Minibinder variants against a Pirellulaceae transposase zinc-binding domain-containing protein

An isoleucine on a strand, with charged residues around it, gives this site its character. It belongs to a transposase zinc-binding domain-containing protein from Pirellulaceae, the target of a 63-residue minibinder. All structures and outcomes here are model predictions, untested by experiment.

Target sequence: MNVPTASLAAASDAMQQLNQQLNHLQRSIRQAIEAYLHSMVGQSFGTVAENQQFVRSVQALLESHGLRVRCPECGHPAILRCSRSRGSVGGVFVFDHYIQGRRTFHGGGSTLPKVSVIAKPARRSASAAS

Starting binder: QRFNYKGYSYSAEELKDQPQYELFKEFLYEQLGLDVDEIIKSNDPGLKEFAVFRFVDFIEEYF

That isoleucine is the target's I79. Binder helix 2 rests F27, Q31 and L32 against it, while helix 4 runs past target Y98, R103, D96, R81 and R56. Each variant makes one substitution in the current lead, initially the starting binder, and is compared with it.

1. With Y62W, predicted binding suffers. Y62, on helix 4, lies against target R56 and hydrogen-bonds to target Q59. The tryptophan variant has no reliable modelled position, but its larger ring, lacking a hydroxyl, may fit poorly on this polar surface.

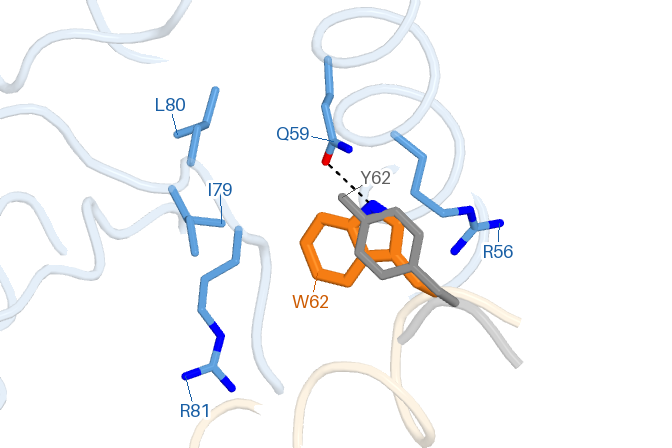
Y62W near target R56, Q59 and R81, with the old side chain gray, the new one orange and target residues blue. In every panel, a dashed line is a polar contact in that particular model; only those that persist from model to model count as bonds in the text.

2. The L32H variant should bind far less avidly than the current lead. L32, on helix 2, nestles against target P77, A78 and I79. Where histidine would sit is uncertain, though a polar ring is plausibly a poor partner for this nonpolar patch.

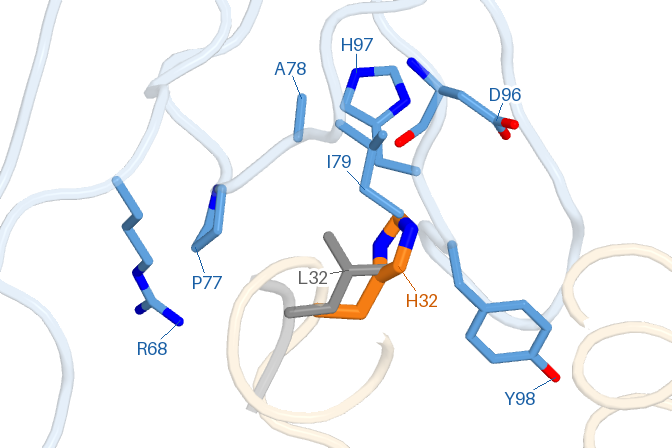
L32H overlaid on the earlier design's pose, beside target P77, A78 and I79.

3. For L32Y, the interface is likely to be much worse. No dependable complex emerges to show what replaces leucine's contacts with target P77, A78 and I79. Tyrosine offers plenty of nonpolar surface, so size or shape probably matters here as well as polarity.

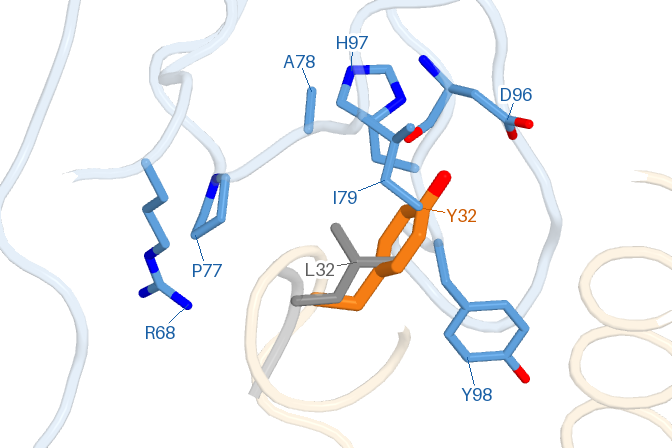
L32Y placed on the earlier design's pose, with target P77, A78, I79 and H97.

4. Q31I is predicted to make the binder far less potent. Q31, on helix 2, touches target I79 and hydrogen-bonds to target E63. The variant's placement is unresolved, but an isoleucine side chain cannot make that bond and could leave the target's carboxylate short of a partner.

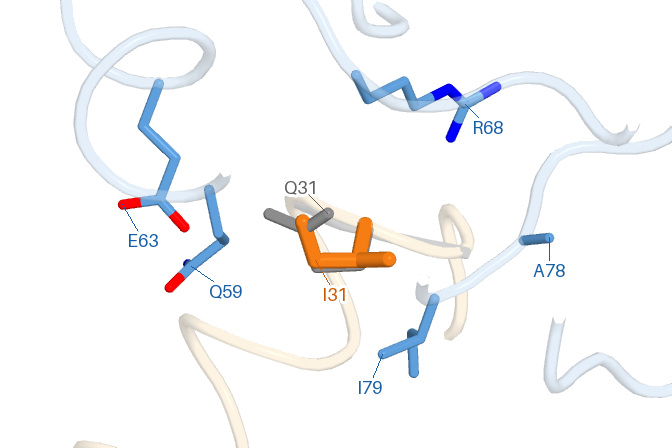
Q31I superimposed on the earlier design's pose, near target E63, R68 and I79.

5. Set against the current lead, Y62Q shows far superior computed binding. Glutamine gives up the hydrogen bond to target Q59 and only grazes R56, while binder Y29 gains contact with target P121. The local contacts do not explain so large a gain, although a flexible polar side chain may be easier to accommodate than either aromatic ring. Y62Q is carried forward.

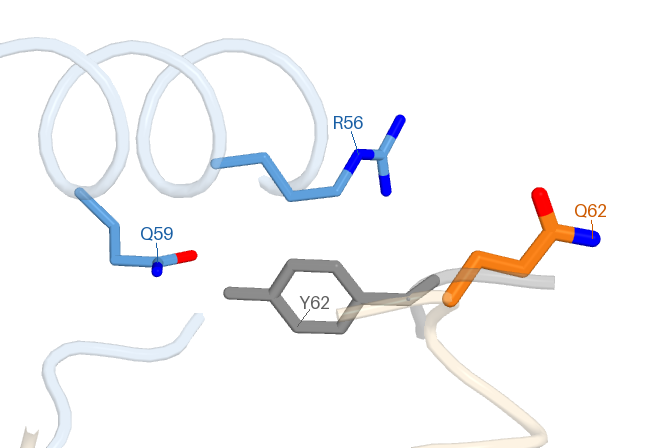
Y62Q beside target R56 and Q59.

6. Bearing D57E, the binder is expected to bind much more weakly. D57, on helix 4, forms salt bridges with target R81 and R103 while sitting near the like-charged target D96. Glutamate keeps the charge but adds a methylene, which may misplace the carboxylate in this cluster. That remains an inference, since the variant's docking is unreliable.

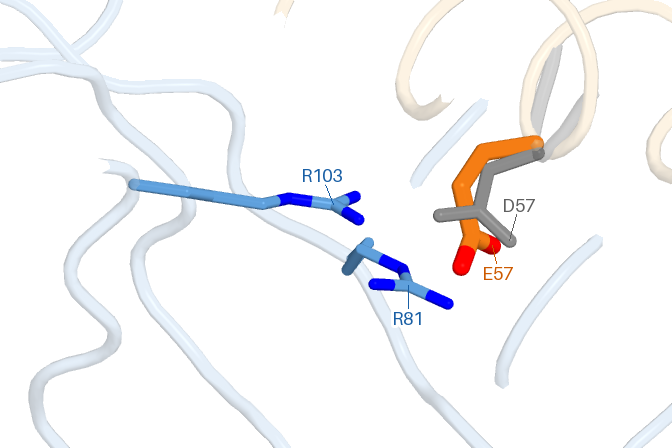
D57E overlaid on the earlier design's pose, with target R81 and R103.

7. With L32F, modelled binding suffers badly. Leucine's fit against target P77, A78 and I79 gives way to an uncertain arrangement. Phenylalanine lacks tyrosine's hydroxyl and still fares poorly, suggesting that the patch prefers a branched aliphatic side chain to a flat ring.

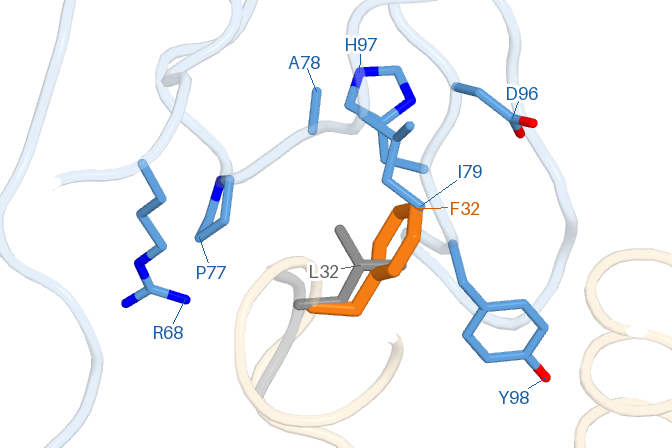
L32F placed on the earlier design's pose, near target P77, A78 and I79.

8. The E30L variant should bind less avidly than the current lead. E30, on helix 2, makes a salt bridge with target K120 but lies close to target E63. Leucine touches both and removes the repulsion along with the bridge. The attraction to K120 appears to be worth more than relief from E63.

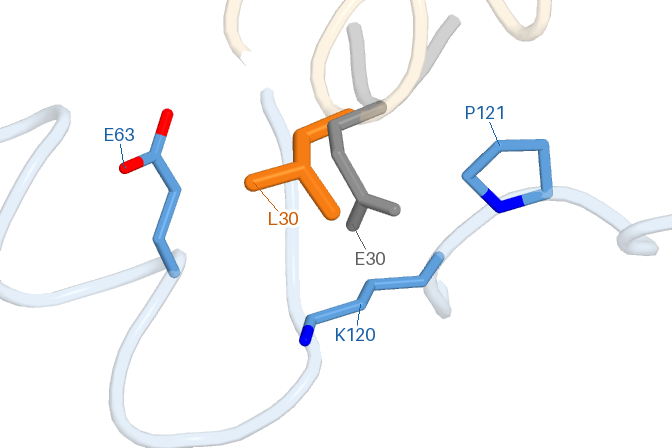
E30L with target E63, K120 and P121.

9. For F50T, the predicted interface is far poorer. F50, on helix 4, spreads its ring against target H97, Y98 and R103. The variant cannot be positioned with confidence, but threonine is probably too short to cover that surface, and its beta-branching generally suits helices poorly.

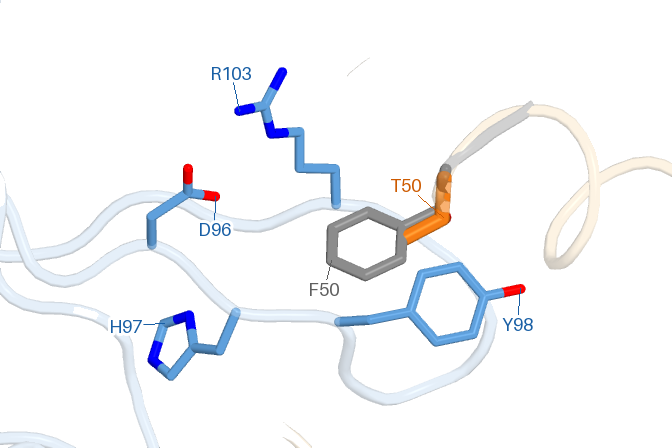
F50T superimposed on the earlier design's pose, beside target H97, Y98 and R103.

10. E30D renders the binder more potent in the prediction. Aspartate keeps the packing and salt bridge with target K120 and remains near target E63, while binder F63 picks up contact with target Q59. The shorter acid may let the binder settle differently, though the unchanged local contacts leave the cause open. E30D joins Y62Q in the current lead.

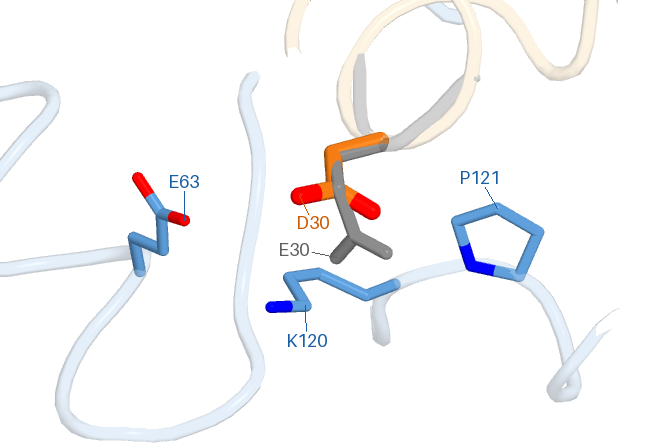
E30D beside target E63, K120 and P121.

11. Compared with the current lead, L32E is far inferior in computed binding. In this lead, leucine reaches target H97 as well as P77, A78 and I79. No trustworthy placement is available for glutamate, but burying a charge against a mostly nonpolar patch would presumably be costly.

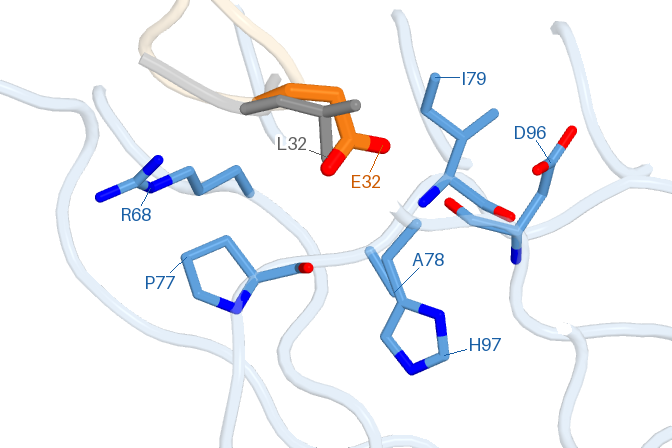
L32E overlaid on the earlier design's pose, with target P77, A78, I79 and H97.

12. Carrying D30R, the binder is predicted to bind far less strongly. Arginine trades the salt bridge with target K120 for one with target E63 and puts a positive charge beside K120. Binder L32 also loses target H97, and binder F63 loses target V55 and R56. The bridges seem not to be interchangeable, perhaps because the reversal shifts the whole binder.

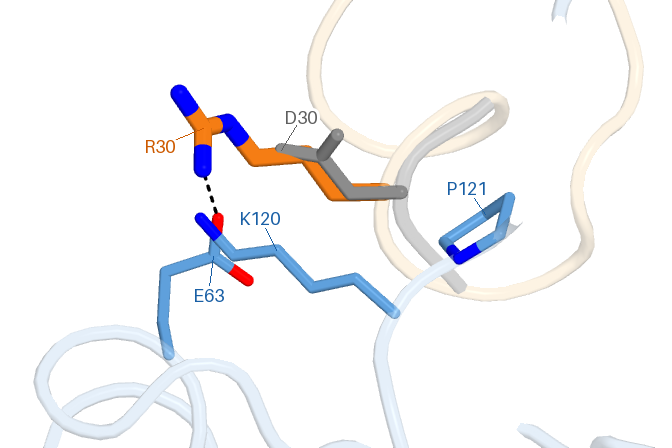
D30R near target E63, K120 and P121.

13. With R54Q, predicted binding improves. R54, on helix 4, touches target I79 and pairs with D96, but crowds the positive charges of R81 and R103. Neutral glutamine instead hydrogen-bonds to target R81 and D96, as an amide can both accept and donate. Binder K6 also ceases to crowd R81. Reduced repulsion plausibly outweighs the losses, which include binder D57's bridge to R81 and binder L32's contact with target H97. R54Q is kept.

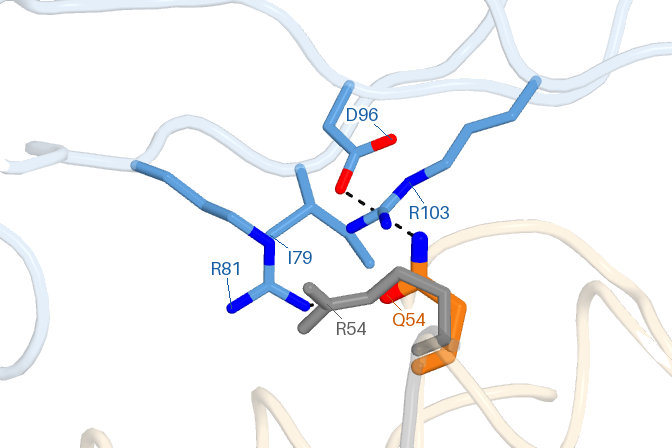
R54Q among target I79, R81, D96 and R103.

14. The F27M variant should bind about as well as the current lead. F27, on helix 2, leans on target Q59 and I79, whereas methionine retains only I79. Nonpolar cover for I79 may be enough here, with or without a ring. The lead keeps F27.

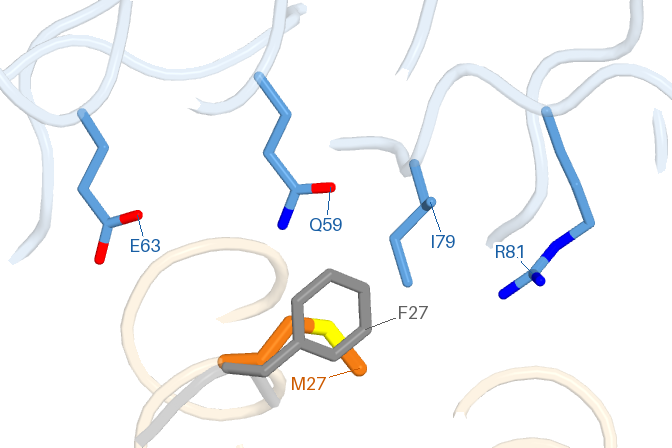
F27M beside target Q59, E63 and I79.

15. For F50M, the interface is expected to be much worse. Methionine still meets target Y98 and R103 but misses H97, and binder L47 loses its backbone hydrogen bond to Y98. New contacts from binder L32, L34 and Q54 to target H97, Y98 and R103, respectively, do not compensate. Together with F50T, this points to a need for the broad aromatic face.

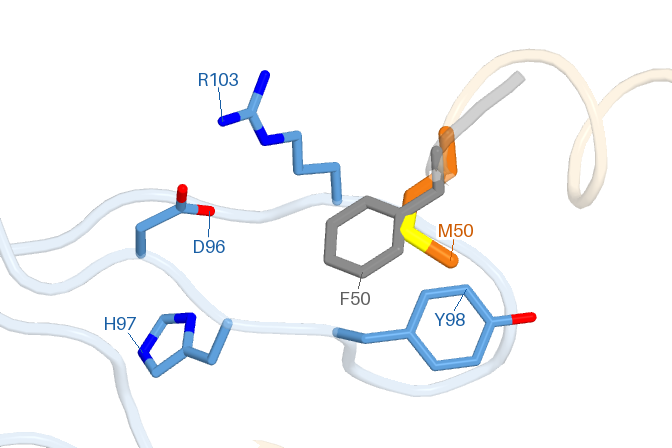
F50M with target H97, Y98 and R103.

16. Q31H leaves modelled potency about the same. Histidine preserves the hydrogen bond to target E63 and the backbone hydrogen bond to target R68, while its packing moves from I79 to Q59 and E63. Binder D30 also no longer sits close to E63. Given the isoleucine result, hydrogen bonding to E63 looks like the important feature. Q31 stays.

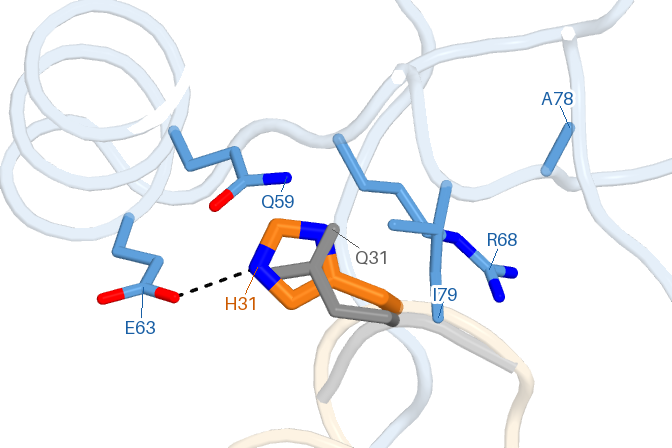
Q31H near target Q59, E63, R68 and I79.

The best design overall carries E30D, R54Q and Y62Q, and its predicted binding is far better than that of the start.

Final binder: QRFNYKGYSYSAEELKDQPQYELFKEFLYDQLGLDVDEIIKSNDPGLKEFAVFQFVDFIEEQF

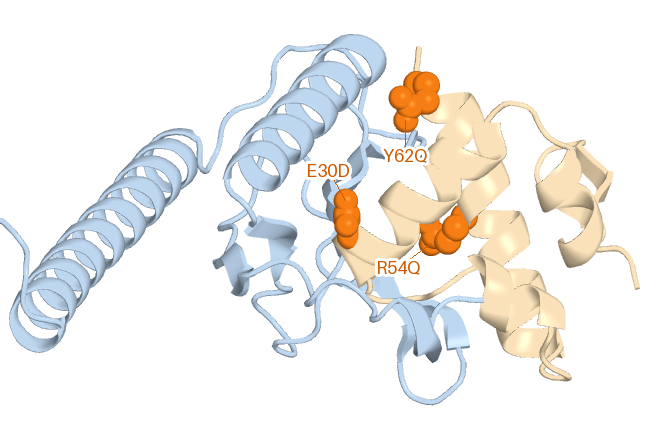
The whole final complex, with the target pale blue, the binder pale orange and the side chains changed by E30D, R54Q and Y62Q as orange spheres.

The predictions favor a binder with closely fitted nonpolar anchors: leucine at 32 against target P77, A78 and I79, and phenylalanine at 50 against target H97, Y98 and R103. Avoid rings or an acid at 32, and threonine or methionine at 50. Binder position 27 is more forgiving, covering I79 with either phenylalanine or methionine.

Around those anchors, the predictions favor aspartate at binder position 30 for target K120, a hydrogen-bonding glutamine or histidine at 31 for target E63, and aspartate at 57 for target R103. Glutamine is preferred at 54, between target R81 and D96, and at 62, near target R56. They disfavor removing or reversing the charge at 30, isoleucine at 31, a longer acid at 57, arginine at 54 among the target's own arginines, and aromatic bulk at 62.